# Substitutions in a minibinder against a nematode SUMO

The starting design was a 91-residue minibinder, mostly helical, modelled against the small ubiquitin-related modifier (SUMO) of Panagrolaimidae.

Target sequence: MSDNEQQQNNAEGGGGGNQAQDYIKLKVVGQDSNEVHFRVKYGTSMAKLKKSYAERTGVNINSLRFLFDGRRIGDEDTPKTLEMEEDDVIEVYQEQLGGN

Starting design: QDIYALMEEFAAAVEAEGPPDNVDIALYSIFDDEDPDIEVVPPPDMEPRYRRLYNYYRRRARPLVRRYRHTRRFRRARRRLRRRLHRRLRQ

Predicted complex (target, then binder):
Amino acid sequence: MSDNEQQQNNAEGGGGGNQAQDYIKLKVVGQDSNEVHFRVKYGTSMAKLKKSYAERTGVNINSLRFLFDGRRIGDEDTPKTLEMEEDDVIEVYQEQLGGN
Amino acid sequence: QDIYALMEEFAAAVEAEGPPDNVDIALYSIFDDEDPDIEVVPPPDMEPRYRRLYNYYRRRARPLVRRYRHTRRFRRARRRLRRRLHRRLRQ
């Protein structure tokens, strides 16, 4: 009897299950300190996120690189494959074209 | 409701509120297509004046966007609106 009888299920699960478990919120922060907040499904291609950010900020997507934990985000990455969590931050920088 | 009149009304309302302390880039998303996989959302600390504008205009824009989303005129107008807001909100 070490467990409490909290396995009442359903009555309590309602609160936790109310969150969109399929979605997380991510912050995308540009060089000018502006932030774009996204609600995105775990399986969503990061190509969609990059495109949406570039479209909203009026910047050419090819001039940008997107980093998560210092690692470049590819178009085929997803929040799931990158193991992202709620409120994680993506940083956006100008694409470095020259070798330095 | 005419979507272009709504765009102009929205832009004027944003400009009348003055420059924000924070960038509220969610305002650029008012006339976005609906996508179940991804959505630009207001930040939790969005200034109430801009959150009210976002809520009011997003609700009214959605059915009109569904109607016009495939037209070149609408897409061009949406890009122009975003550039107009970008100058205003990024200052």

Binder residues 37 to 41 ran along a target strand, pairing with its backbone at His37, Arg39 and Lys41. The binder's Ile38 and Val40 lay against hydrophobic side chains between that strand and a target helix, while its Asp32, Asp35 and Asp37 formed salt bridges with basic target residues.

All structures and outcomes came from computational prediction, not measurement. Each design was compared with the parent sequence, the best obtained up to that point.

## Asp37Leu

The binder's Asp37, in a loop, formed salt bridges with target Lys41 and Lys48 and packed against target Thr44. Leucine was predicted to weaken binding. It kept the backbone hydrogen bonds and touched both Thr44 and Lys48, but lost the salt bridges. A nonpolar group probably suited these polar surroundings poorly.

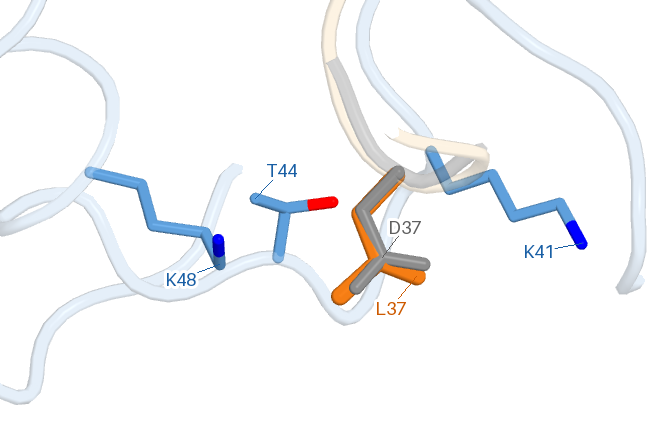
Asp37Leu beside target Lys41, Thr44 and Lys48, with the old side chain gray, the new one orange and target residues blue. Here and below, any dashes link polar atoms that lie close in one sampled model; some don't hold up in repeat predictions, and the text doesn't count them.

## Phe10Ala

Phe10, in the binder's first helix, had no lasting contact with the target. Alanine favored binding in the model and was carried forward. It made no contact either, but binder Asn22 now met target Glu35, and binder His86 hydrogen-bonded to the backbone of target Glu55 and Arg56. Removing the ring may have let the helices settle differently.

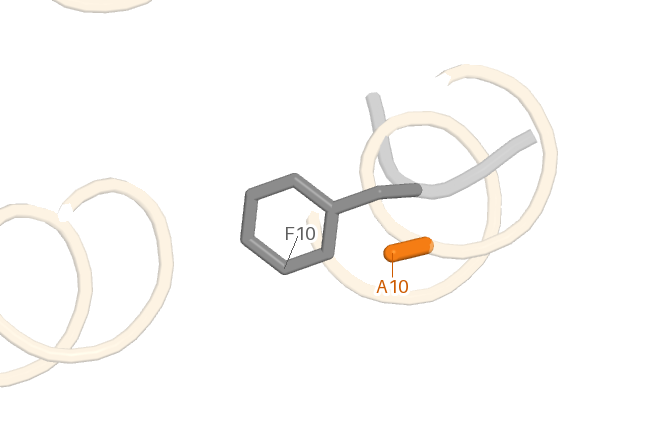
Phe10Ala, with no target residue near enough to show.

## Glu39Thr

Glu39, in the binder's strand, paired with the backbone of target Arg39 and formed a salt bridge with its side chain. The threonine variant behaved as a poorer binder in the prediction. Only the backbone pairing remained, and binder Ile25, Asp32 and His86 lost contacts with target Arg56. The short, branched side chain may have failed to reach the arginine and shifted the fit.

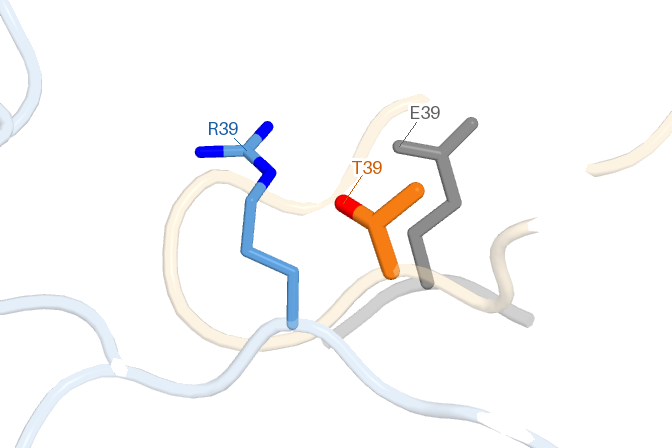
Glu39Thr beside target Arg39.

## Asp21Asn

Asp21, in the binder's second helix, did not consistently touch the target. Asparagine looked like an improvement in computed binding and entered the parent sequence. No new contact explained this, although removing a negative charge near the target's Asp32 may have eased repulsion.

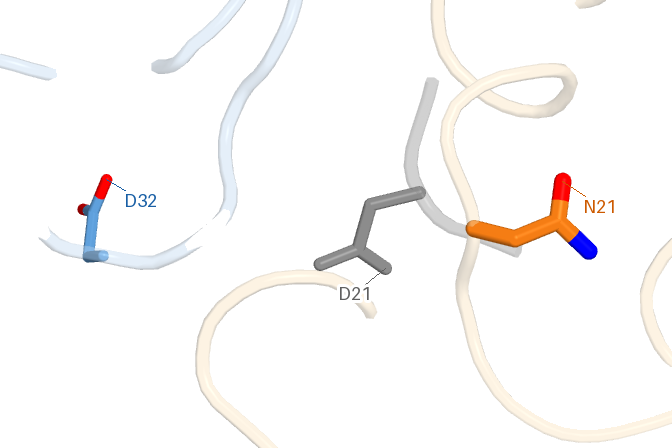
Asp21Asn near target Asp32.

## Asp35Trp

The binder's loop residue Asp35 formed a salt bridge with target Lys48. With tryptophan, the binder was expected to bind less tightly. The ring found no stable partner. Binder Arg82 gained contact with target Glu55, but binder Ile38 and His86 drew away from target Lys48 and Thr57, respectively. Bulk apparently could not replace the charge pair.

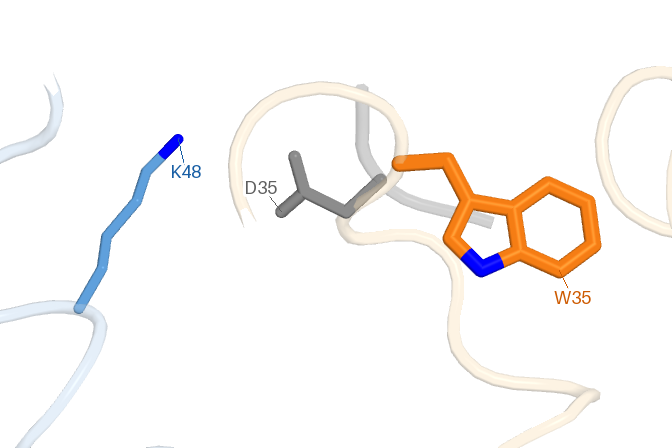
Asp35Trp near target Lys48.

## Pro43Asn

Pro43, in the loop after the binder's strand, rested against target His37. Asparagine disfavored predicted binding. It still touched His37, but packing was lost between binder Asn22 and target Glu35, and between binder His86 and target Thr57. The cost may therefore have been indirect.

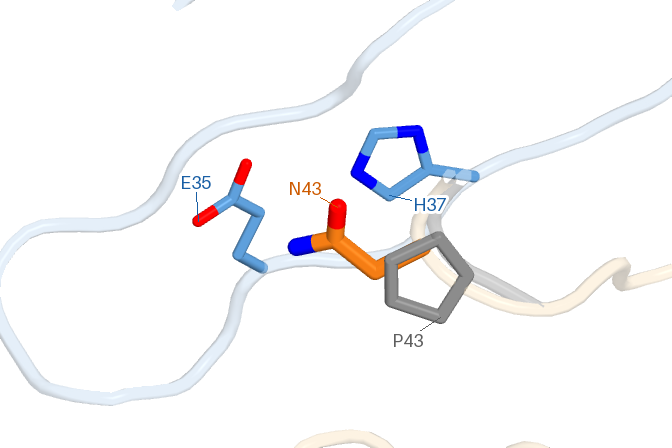
Pro43Asn near target Glu35 and His37.

## Leu89Arg

Leu89, in the binder's last helix, packed against target Thr57. The arginine variant was modelled as a weaker binder, even though it kept that contact and added a hydrogen bond to target Asn34. The contacts did not account for the loss, though a long, charged side chain may be costlier to hold in place.

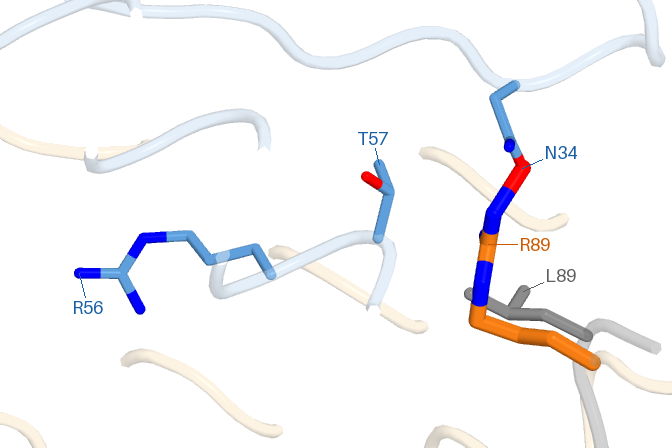
Leu89Arg near target Asn34, Arg56 and Thr57.

## Ile38Leu

Ile38, in the binder's strand, nestled among target Phe38, Val40, Lys48 and Leu49. Leucine made no clear difference to computed binding and was not retained. It touched the same residues, and binder Asp35 gained packing against target Lys48. The pocket seemed to accept either isomer.

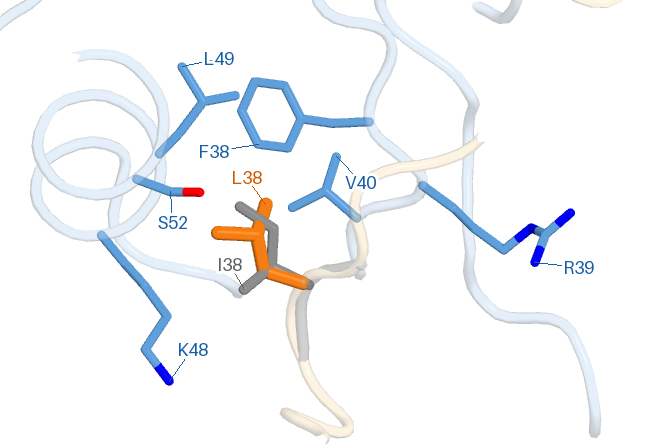
Ile38Leu among target Phe38, Arg39, Val40, Lys48, Leu49 and Ser52.

## Val41Arg

The binder's Val41 paired with the backbone of target His37 and packed against that residue and target Phe38. Arginine was predicted to loosen binding. The pairing survived, but the side chain exchanged Phe38 for target Arg39, probably trading hydrophobic contact for an unfavorable meeting of like charges.

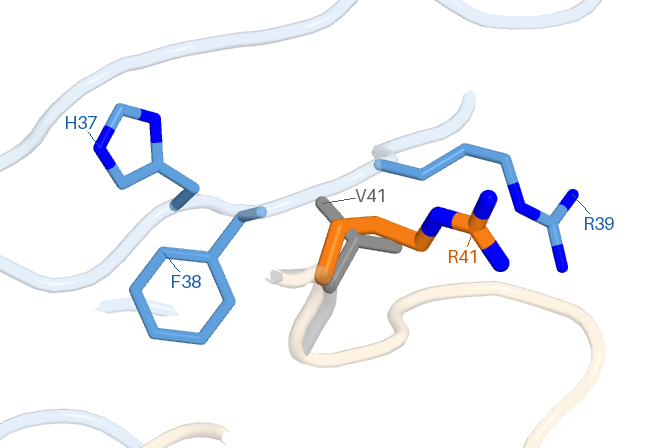
Val41Arg beside target His37, Phe38 and Arg39.

## His86Thr

His86, in the binder's last helix, hydrogen-bonded to the backbone of target Glu55, Arg56 and Gly58 and lay against target Thr57 and Gly58. Threonine disfavored binding in the model. It only grazed Thr57 and Gly58 and made none of the hydrogen bonds, presumably being too short to reach the end of the target helix.

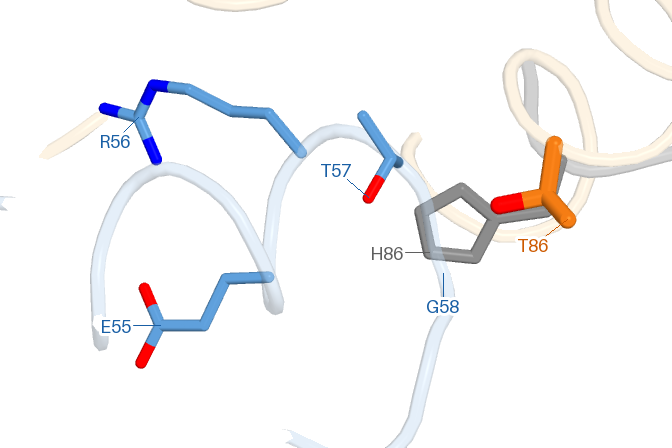
His86Thr near target Glu55, Arg56, Thr57 and Gly58.

## Val40Pro

Val40, in the binder's strand, packed against target Val36, Phe38 and Arg56. The proline variant behaved as a compromised binder in the prediction. It kept Phe38 and Arg56 but lost Val36. Its ring likely filled the site less well and constrained the strand's backbone.

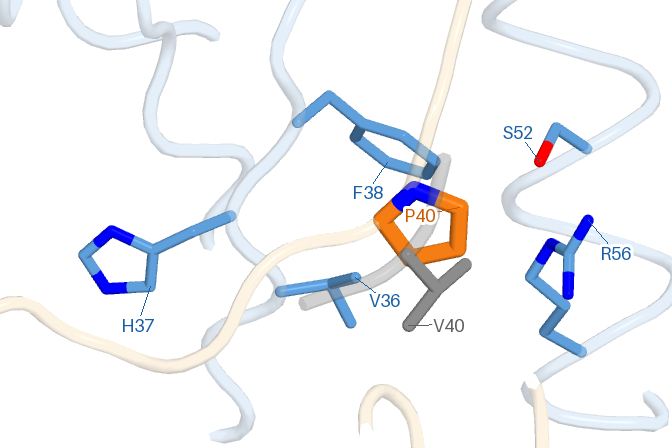
Val40Pro near target Val36, His37, Phe38, Ser52 and Arg56.

## Glu39Gln

In the parent sequence at this stage, Glu39 held target Arg39 only through backbone pairing. Glutamine looked equivalent in computed binding and was not adopted. It kept the pairing and added a hydrogen bond to Arg39. Together with the threonine result, this suggested that a long polar side chain mattered more than charge.

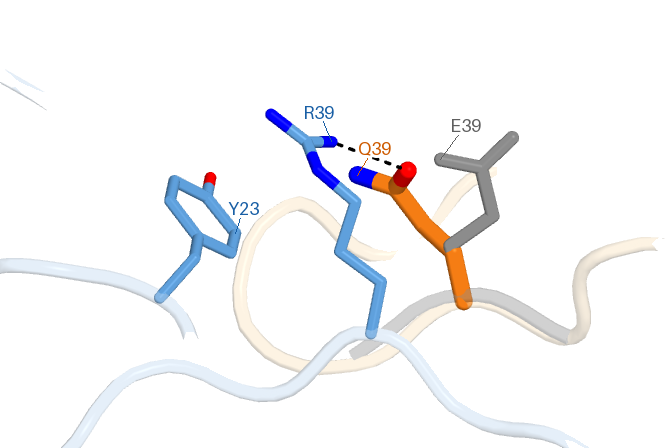
Glu39Gln near target Tyr23 and Arg39.

## Val40Leu

This design returned to the binder's Val40, which lay against target Val36, Phe38 and Arg56. With leucine, binding was expected to be weaker. Those contacts persisted, but binder Asn22 no longer packed against target Glu35. As with proline, shape was the likely problem, since the longer side chain may have nudged the binder out of place.

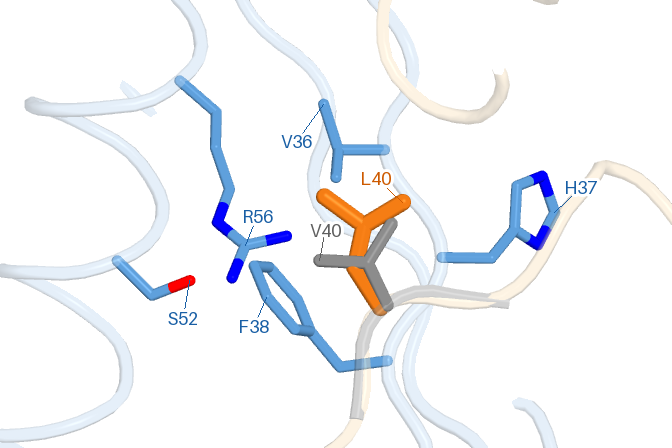
Val40Leu near target Val36, His37, Phe38, Ser52 and Arg56.

## Asp24Val

Asp24, in the binder's second helix, had no persistent target contact. Valine favored predicted binding and was carried forward. It also stayed clear of the target, so the contacts offered no explanation; an effect on the binder's own packing or charge was possible.

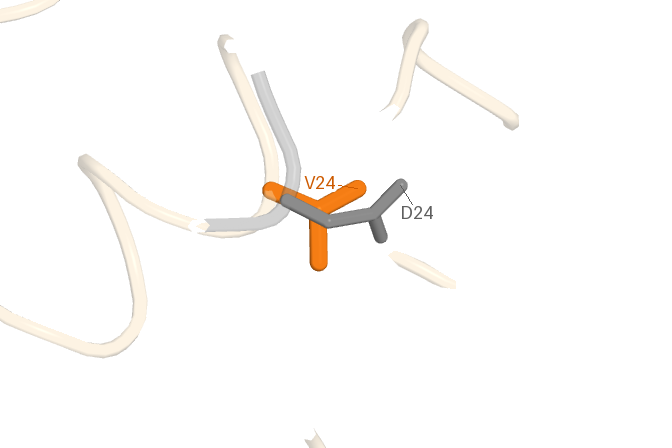
Asp24Val, with no target residue close enough to appear.

## Pro43Ser

In the new parent sequence, Pro43 still leaned on target His37. The serine variant was modelled as an equivalent binder and was not kept. Serine touched His37, as did binder Pro44 now, while binder Asn22 lost its hydrogen bond to target Glu35. These changes may have offset each other, and proline itself appeared dispensable.

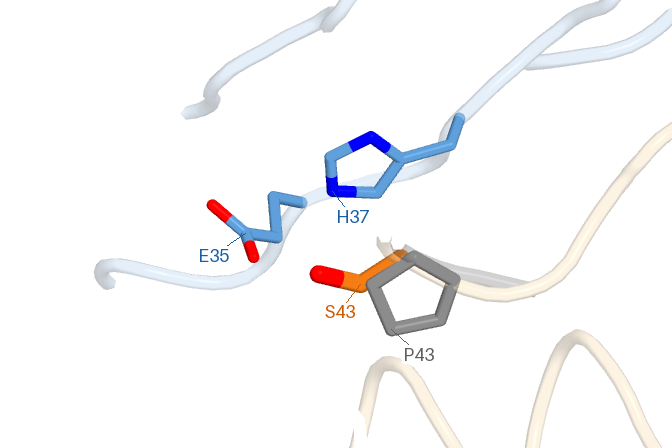
Pro43Ser near target Glu35 and His37.

## Asp37Asn

The binder's Asp37 retained its salt bridges with target Lys41 and Lys48. Asparagine left computed binding about level, and the parent sequence stood. The salt bridges disappeared, but the backbone hydrogen bonds and packing against target Thr44 remained. Because leucine had lost the same bridges and fared worse, small size and polarity seemed more important than charge.

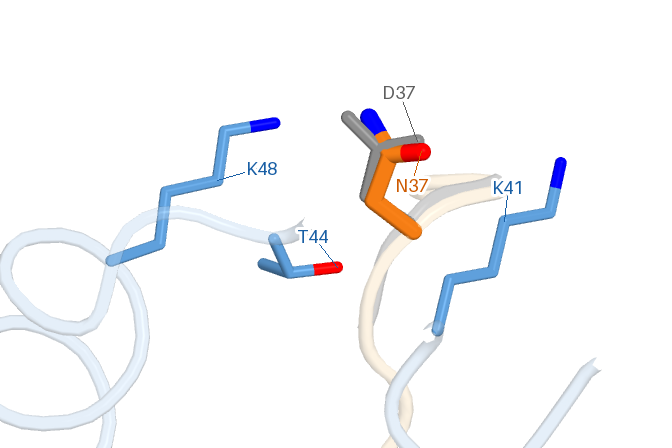
Asp37Asn beside target Lys41, Thr44 and Lys48.

## Pro43Asn in the later parent sequence

Asparagine was tried again at the binder's Pro43, which packed against target His37, this time with Val24 present. The design was predicted to bind less tightly. Contact with His37 remained, but binder Asn22 lost its hydrogen bond to target Glu35. Serine had lost that bond without penalty, so the contacts did not fully explain the result.

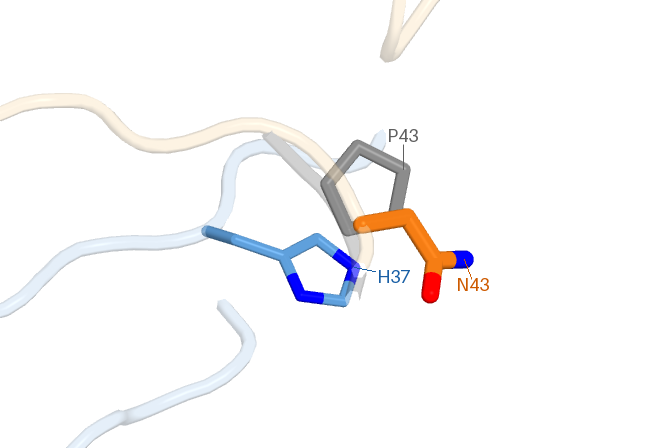
Pro43Asn beside target His37.

## The final design

The best design carried Phe10Ala, Asp21Asn and Asp24Val. It was predicted to bind far better than the starting design, with a confidently modelled interface. None of the new residues had steady target contact when introduced, although in the final model binder Asn21 hydrogen-bonded to target Asn34.

Final design: QDIYALMEEAAAAVEAEGPPNNVVIALYSIFDDEDPDIEVVPPPDMEPRYRRLYNYYRRRARPLVRRYRHTRRFRRARRRLRRRLHRRLRQ

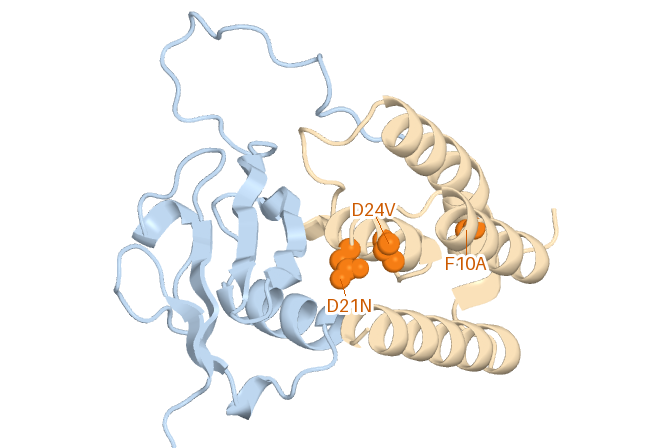
The final complex, with the target pale blue, the binder pale orange and the side chains that differ from the start as orange spheres.

## What the predictions favor

The predictions favor a binder strand paired with target His37, Arg39 and Lys41. Binder position 38 suits isoleucine or leucine in the pocket by target Phe38 and Leu49, while positions 40 and 41 do best with valine. Position 39 prefers a long polar side chain, position 37 a small polar one, and position 35 an aspartate facing target Lys48. In the binder's last helix, His86 reaches the target backbone and Leu89 covers target Thr57.

The models argue against leucine at binder position 37, tryptophan at 35, threonine at 39 or 86, proline or leucine at 40, arginine at 41 or 89, and asparagine at 43. The predicted gains came from outside the contact core, by removing a bulky ring from the binder's first helix and acidic side chains from its second.